The target was a quercetin dioxygenase-like cupin family protein from Novispirillum itersonii. The site on it combined strands with neighbouring loops and offered a mix of aromatic and charged side chains.

Target sequence: MAINLISLAHTLPKEWQGHRAGSLEGTALKLFRMEGTALPEECHPDYTEIFIVLEGEMHLVVNGETETLRAGDMRHIPPSTPHSVLAGSRGVLMILDNEPA

The binder was a 124-residue nanobody, numbered here sequentially rather than by an antibody scheme.

Starting sequence: QVQLQESGGGLVQTGGSLRLSCKASGRTSDIYSMAWSRQAPGKQREFVASIRWSGSYLYYSGSVKGRFTVSRDNAKETVYLQMNDLKPEDSAVYYCAAGTSMSPGGVDEDDAYWGRGTQVTVSS

Here is the predicted structure of the unmutated complex.
């Protein structure tokens, strides 16, 4: 059965509350809604993340440099790469990572 | 619900070390992530470190990276904050928080369970 991820994200109860929409061989597909709240800088020494904007736009800081990602854009975040999300980001974000369950 | 109790605070000299503990009780199976935050007088509370309840992921703020270590004792349902090379600017009330929802960073503070805090004072 096909799943529309954008529709699913809009059913989530709260901004930045994640939903595991699926997994593949230890990689989790995590879905989030963005409603303008910033996220603080974080850095993951042990794994890669892939950010995919499905709707709207995200103002992402990577290694101190601001990038705006729009629907359809993908950004690879290598291990040990500082990143944060600026206020004003809105829409639907999918994160792929290999965080253990 | 989840109840949290911090311990291990106190007075220490610059360059010294302390180990904070946070004991979780209640519905601890609901916990996704644990975090330490701190608040100095007249300042906003700031994130310090976090760990997944599984113990598999560790996050640190830039101000404490390399000096502080967060860890978990599965058998005791306890999270620790080992603080080394303490500086006067580390003086604050340290709070433990537990989140039960998935968050891309440590703990979603708006939906977290919070401890009462433990005072750390670093003298020069």
């Amino acid at each position: 059965m096909a799943i529309n991820l954008i529709s699913l994200a809009h059913t989530l109860p709260k901004e930045w509350q994640g939903h595991r929409a699926g997994s593949l061989e230890g990689t989790a597909l995590k879905l989030f809604r963005m409603e303008g709240t910033a996220l603080p800088e974080e850095c993951h020494p042990d794994y890669t993340e892939i950010f995919i904007v499905l709707e709207g736009e995200m103002h992402l800081v990577v290694n101190g440099e601001t990038e705006t990602l729009r629907a359809g854009d993908m950004r690879h975040i290598p291990p040990s790469t500082p990143h944060s999300v600026l206020a004003g980001s809105r829409g639907v974000l999918m994160i792929l990572d290999n965080e253990p369950a | 619900q989840v109840q949290l109790q911090e311990s291990g605070g106190g007075l220490v000299q610059t360059g010294g070390s302390l180990r904070l503990s946070c004991k979780a009780s209640g519905r601890t199976s609901d916990i996704y992530s644990m975090a330490w935050s701190r608040q100095a007088p007249g300042k906003q509370r700031e994130f310090v470190a976090s760990i997944r309840w599984s113990g598999s992921y560790l996050y640190y703020s830039g101000s404490v990276k390399g000096r502080f270590t967060v860890s978990r004792d599965n058998a005791k349902e306890t999270v620790y904050l080992q603080m080394n090379d303490l500086k006067p600017e580390d003086s604050a009330v340290y709070y433990c928080a537990a989140g039960t929802s998935m968050s891309p960073g440590g703990v979603d503070e708006d939906d977290a369970y919070w401890g009462r805090g433990t005072q750390v004072t670093v003298s020069s």

Every structure and outcome below reflects a computational model's view of the interface, not a laboratory measurement.

At the start, the binder's CDR3 loop supplied most of the contacts. Ser101 lay against target Gln17, Met102 against Gly18 and Lys30, and Pro104 against Trp16, Phe32 and Leu39, while Asp108 and Asp111 formed salt bridges with target Lys14. Tyr32 in CDR1 and Arg52 in CDR2 held target Glu99. Each trial changed the incumbent, meaning the best binder so far, and was judged against it.

The first trial changed aspartate 110 to alanine, and the variant looked like neither a better nor a worse binder in the prediction. This CDR3 aspartate had only grazed target Lys14, which suggested that its charge mattered little, although the variant could not be placed reliably.

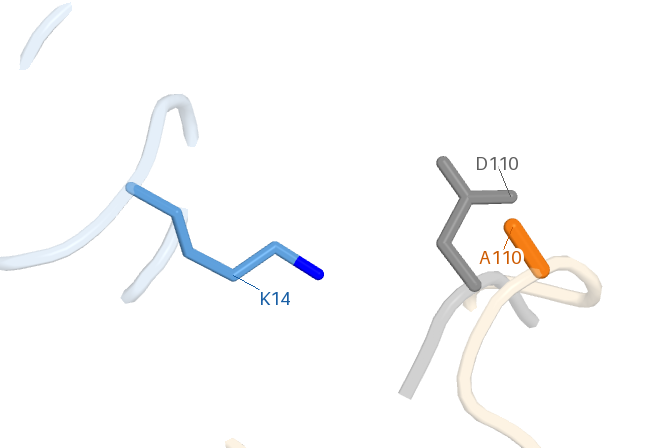
Aspartate 110 to alanine beside target Lys14, with the old side chain gray, the new one orange and the target's residues blue. The close-ups each come from a single predicted structure, whose polar contacts are dashed; only those that persist from model to model count as bonds in the text.

With glycine 105 changed to serine, the binder was predicted to hold the target with about the same strength. The CDR3 glycine had just brushed target Glu42, and the serine's position was uncertain. This change, like the first, was dropped.

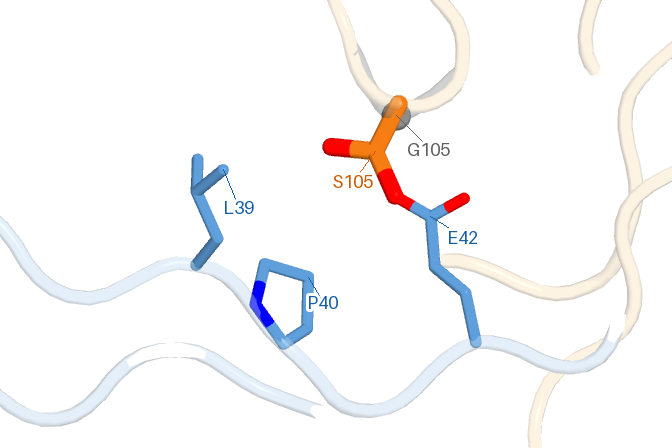
Glycine 105 to serine, with target Leu39, Pro40 and Glu42.

Changing arginine 52 to phenylalanine and methionine 102 to threonine produced weaker predicted binding. Phenylalanine could not reproduce the arginine's salt bridge to target Glu99, and threonine was probably too short to lie along target Lys30. With no trustworthy model of the complex, either loss could have been responsible.

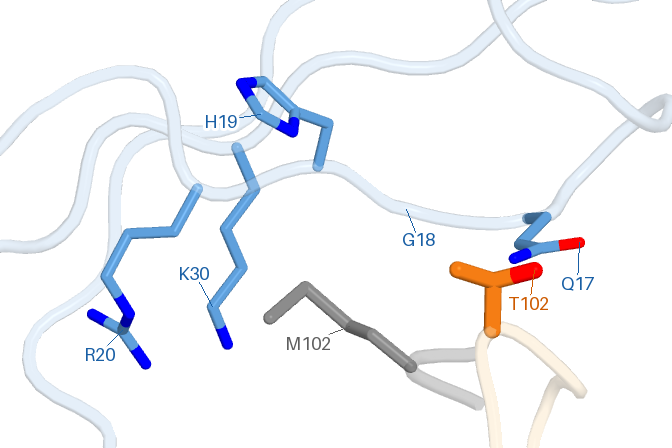
Methionine 102 to threonine, overlaid on the earlier design's pose, with target Gly18, His19 and Lys30.

The serine 56 to aspartate variant was modelled as a worse binder than the incumbent. This CDR2 serine had no consistent partner and the variant had no clear placement, so contacts did not explain the result. Repulsion from the target's acidic end, around Glu99, was one possibility.

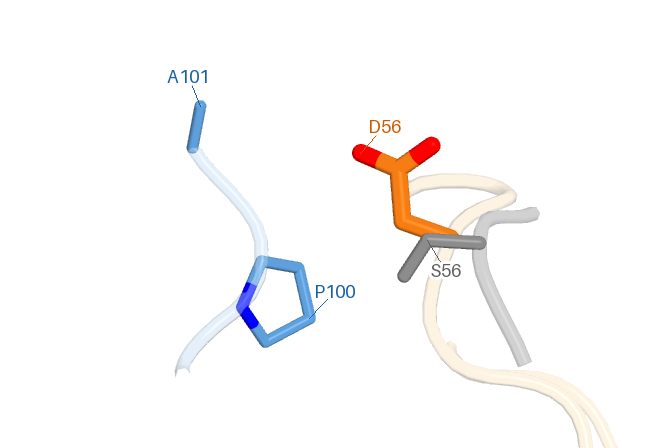
Serine 56 to aspartate, with target Pro100 and Ala101.

Bearing arginine 52 to aspartate and methionine 102 to glutamine, the binder was expected to bind less strongly. No dependable pose emerged. The first change reversed the charge facing target Glu99 and the second made a greasy side chain polar, both plausible costs. The starting design remained the incumbent.

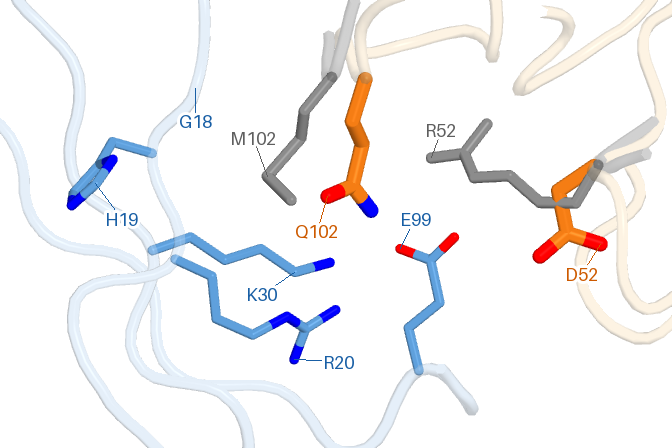
Arginine 52 to aspartate and methionine 102 to glutamine, overlaid on the earlier design's pose, with target Gly18, Lys30 and Glu99.

Changing tyrosine 59 to histidine left predicted binding essentially unaltered. The CDR2 tyrosine had skimmed target Glu42, whereas the histidine, in a shifted pose, met Glu42, His44 and Tyr47 and hydrogen-bonded to the last. Binder Tyr60 also gained contacts, but binder Arg52 approached the similarly positive target Lys30, perhaps offsetting the gains. The change was not kept.

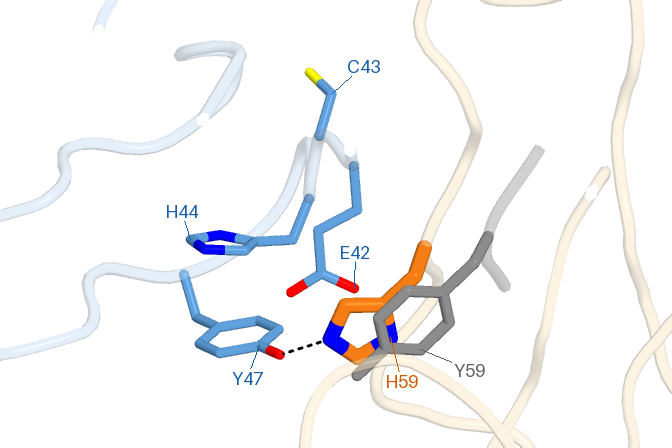
Tyrosine 59 to histidine, with target Glu42, Cys43, His44 and Tyr47.

The serine 103 to tryptophan variant looked like a far better binder in the prediction and became the incumbent. Where the CDR3 serine had hardly reached target Trp16, the tryptophan rested against both Trp16 and Gln17, its broad ring probably covering surface that serine left exposed. The pose shifted too, bringing binder Tyr57 onto target Asn98 and binder Leu58 onto target Pro45, and again putting Arg52 near target Lys30.

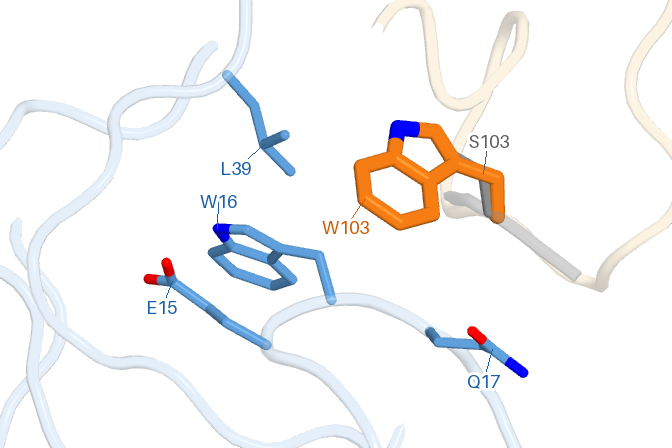
Serine 103 to tryptophan, with target Glu15, Trp16, Gln17 and Leu39.

Carrying tyrosine 57 to proline and serine 101 to glycine, the binder was predicted to bind far less strongly. The CDR2 tyrosine had pressed against target Tyr47, Asn98 and Glu99, hydrogen-bonding to the backbone of the latter two. Proline made only glancing contacts, and glycine lost the serine's hold on target Gln17. Both loops were disturbed, so the cost could not be divided between them.

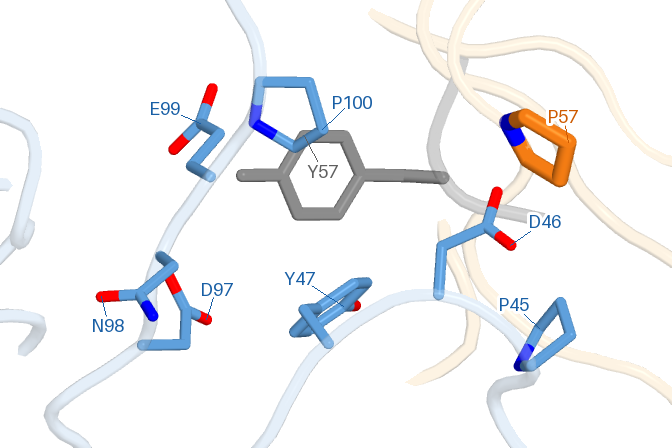
Tyrosine 57 to proline, with target residues including Tyr47, Asn98 and Glu99.

Methionine 102 to threonine with glycine 105 to lysine produced much weaker computed binding. The methionine had spanned target Gly18, His19 and Lys30, with a backbone hydrogen bond to Gly18, and the variant had no convincing placement. Threonine may have lost that fit, or lysine may have crowded the loop despite the nearby negative charge of target Glu42.

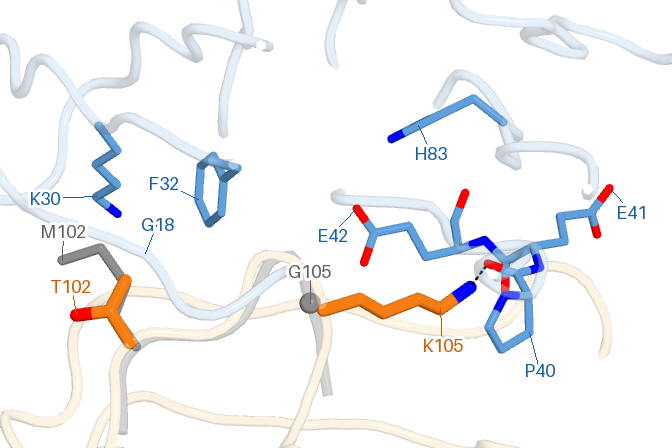
Methionine 102 to threonine and glycine 105 to lysine, with target residues including Gly18, Lys30 and Glu42.

The serine 101 to valine variant was modelled as a better binder and replaced the incumbent. Both side chains lay against target Gln17, and binder Leu58 actually loosened from target Pro45. No new partner explained the gain, though valine's two methyl groups may have covered the glutamine more snugly.

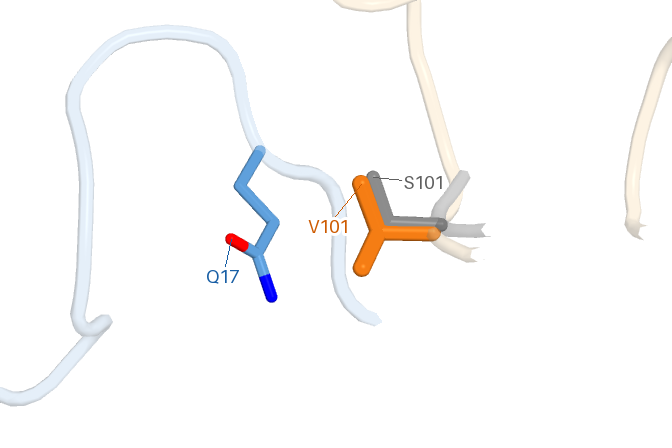
Serine 101 to valine, with target Gln17.

With tryptophan 103 changed to threonine, the binder was expected to hold the target less strongly. The ring had by now covered target Lys14, Trp16 and Gln17, while threonine scarcely reached Trp16 and Phe32. Binder Tyr57 also lost its contact with target Asp97. Together with the original serine, this suggested that a small polar residue could not fill the space.

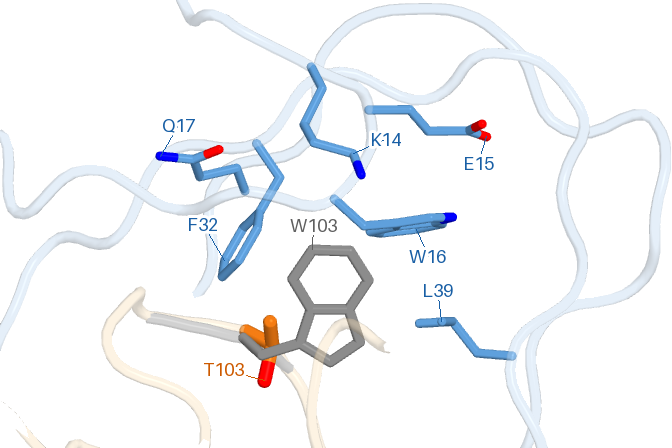
Tryptophan 103 to threonine, with target residues including Lys14, Trp16, Gln17 and Phe32.

Valine 101 to asparagine with aspartate 108 to glutamine gave far weaker predicted binding. The variant could not be positioned with confidence. It had given up both a nonpolar group beside target Gln17 and the charge needed for a salt bridge to target Lys14, and either might have mattered.

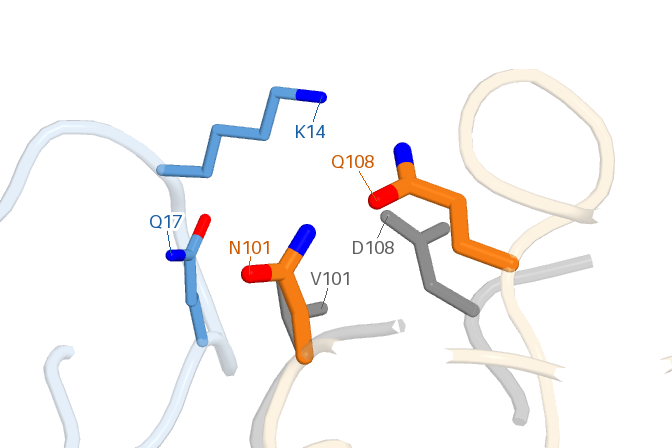
Valine 101 to asparagine and aspartate 108 to glutamine, with target Lys14 and Gln17.

The leucine 58 to tyrosine variant looked like a better binder in the model and was carried forward. The CDR2 leucine had only skirted the target loop from Cys43 to Tyr47. Tyrosine settled against Pro45 and Asp46 and hydrogen-bonded to the aspartate. Aromatic rings sit well on proline and hydroxyls pair well with carboxylates, which probably outweighed the hydrogen bonds lost from binder Tyr32 to target Glu99 and from binder Tyr57 to target Asp97.

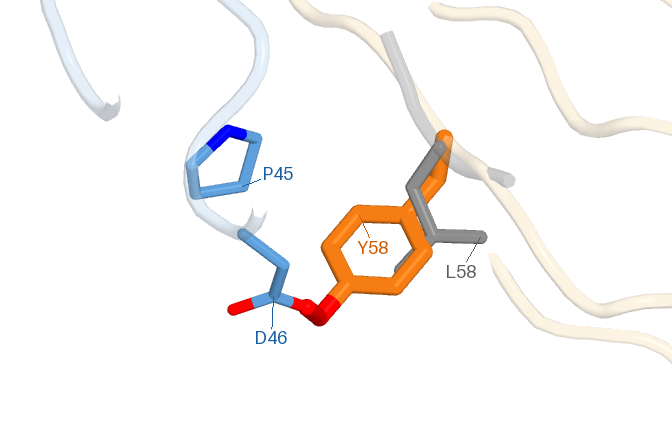
Leucine 58 to tyrosine, with target Pro45 and Asp46.

Bearing tyrosine 57 to serine and glycine 106 to asparagine, the binder was predicted to bind less strongly. Serine still touched target Tyr47 but lost the tyrosine's contacts with Asn98, Glu99 and Pro100. In CDR3, the asparagine brushed target Glu42 where glycine had no regular partner. The missing ring seemed the likelier cause, though it was not tested alone.

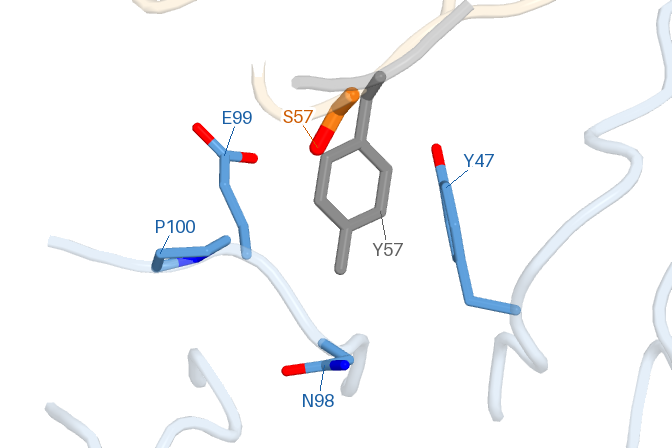
Tyrosine 57 to serine, with target Tyr47, Asn98, Glu99 and Pro100.

Serine 54 to arginine with tyrosine 57 to phenylalanine produced tighter computed binding, and both changes entered the incumbent. Phenylalanine lay against target Tyr47, Asp97, Asn98 and Glu99 without the tyrosine's hydrogen bonds, suggesting that the hydroxyl was dispensable. Neither residue at CDR2 position 54 made lasting contact, though arginine might have felt the acidic surface from a distance. Binder Trp103 also regained target Lys14, and the backbone of binder Gly105 hydrogen-bonded to target Glu42. Neither change could be credited alone.

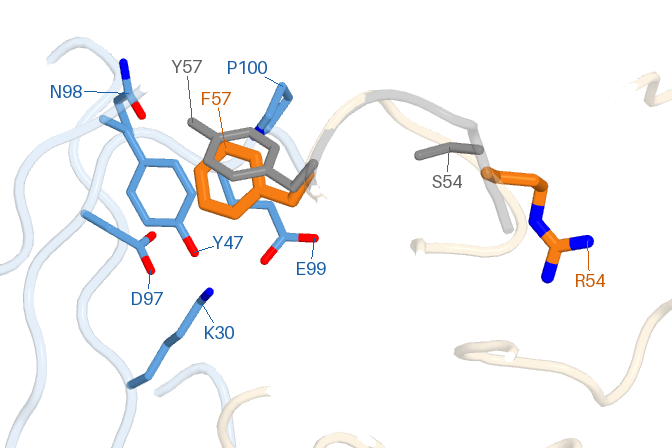
Serine 54 to arginine and tyrosine 57 to phenylalanine, with target residues including Tyr47, Asp97, Asn98 and Glu99.

The valine 101 to threonine variant was modelled as a worse binder than the incumbent. Threonine still met target Gln17, but binder Trp103 slipped off target Lys14. Because threonine has nearly valine's shape, with a hydroxyl replacing one methyl, the comparison pointed to a preference for nonpolar character.

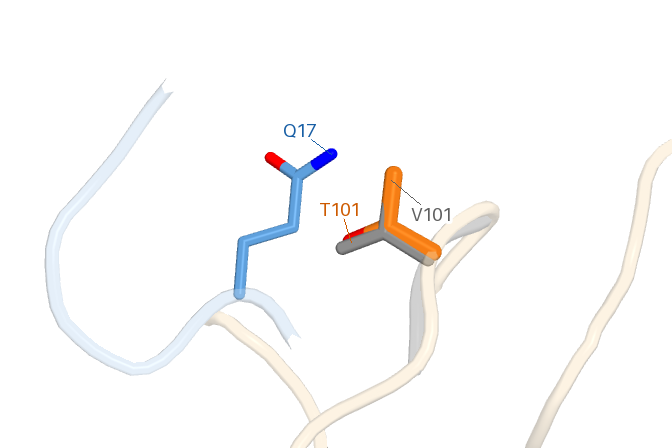
Valine 101 to threonine, with target Gln17.

With glycine 55 changed to serine, the binder's predicted strength was about the same. The CDR2 glycine had no stable contact, while serine touched target Glu99 and Pro100 and hydrogen-bonded to the glutamate. That bond may merely have replaced one to water, and the incumbent stood.

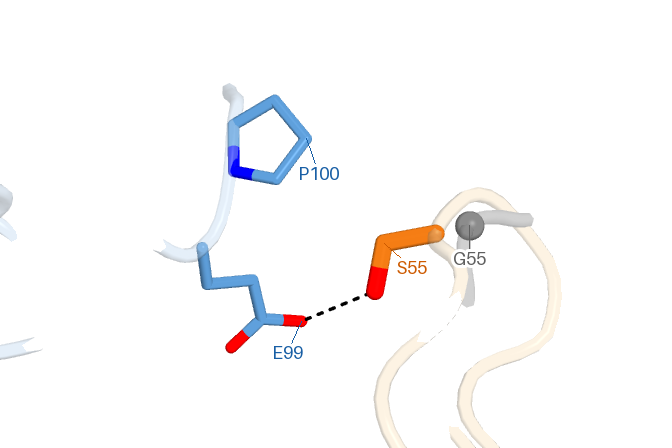
Glycine 55 to serine, with target Glu99 and Pro100.

The best design overall therefore carried Arg54, Phe57, Tyr58, Val101 and Trp103. It was predicted to bind far better than the start, with a confidently modelled interface.

Final sequence: QVQLQESGGGLVQTGGSLRLSCKASGRTSDIYSMAWSRQAPGKQREFVASIRWRGSFYYYSGSVKGRFTVSRDNAKETVYLQMNDLKPEDSAVYYCAAGTVMWPGGVDEDDAYWGRGTQVTVSS

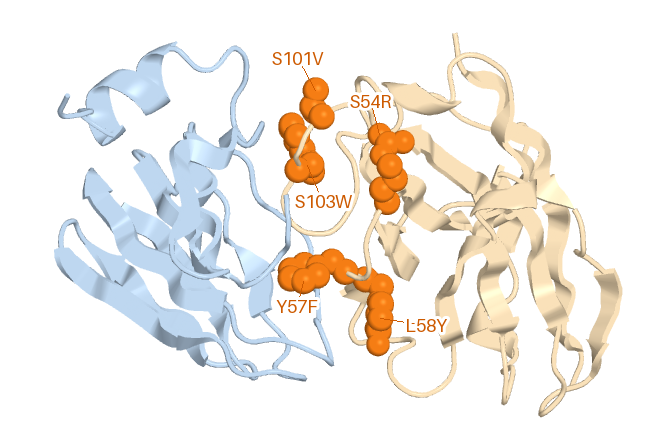
The whole final complex, with the target pale blue, the binder pale orange and the side chains that differ from the start as orange spheres.

In CDR3, the predictions favored a nonpolar run against the target surface around Trp16 and Gln17: valine at 101, methionine at 102, a large aromatic at 103 and the unvaried proline at 104. Binder Asp108 and Asp111 flanked this patch, paired with target Lys14. In CDR2, they favored an aromatic ring at 57 against target Tyr47 and Asp97 to Glu99, tyrosine at 58 against target Pro45 and Asp46, and a retained Arg52 for target Glu99. Binder Tyr59 and the framework's Tyr60, Gly62 and Lys65 completed the interface along the target loop from Glu41 to Tyr47.

The predictions disfavored polar residues at binder position 101, small ones at 103 and aspartate at 56. On the less direct evidence of paired changes, they also argued against removing the ring at 57 or replacing Arg52, Met102 or Asp108.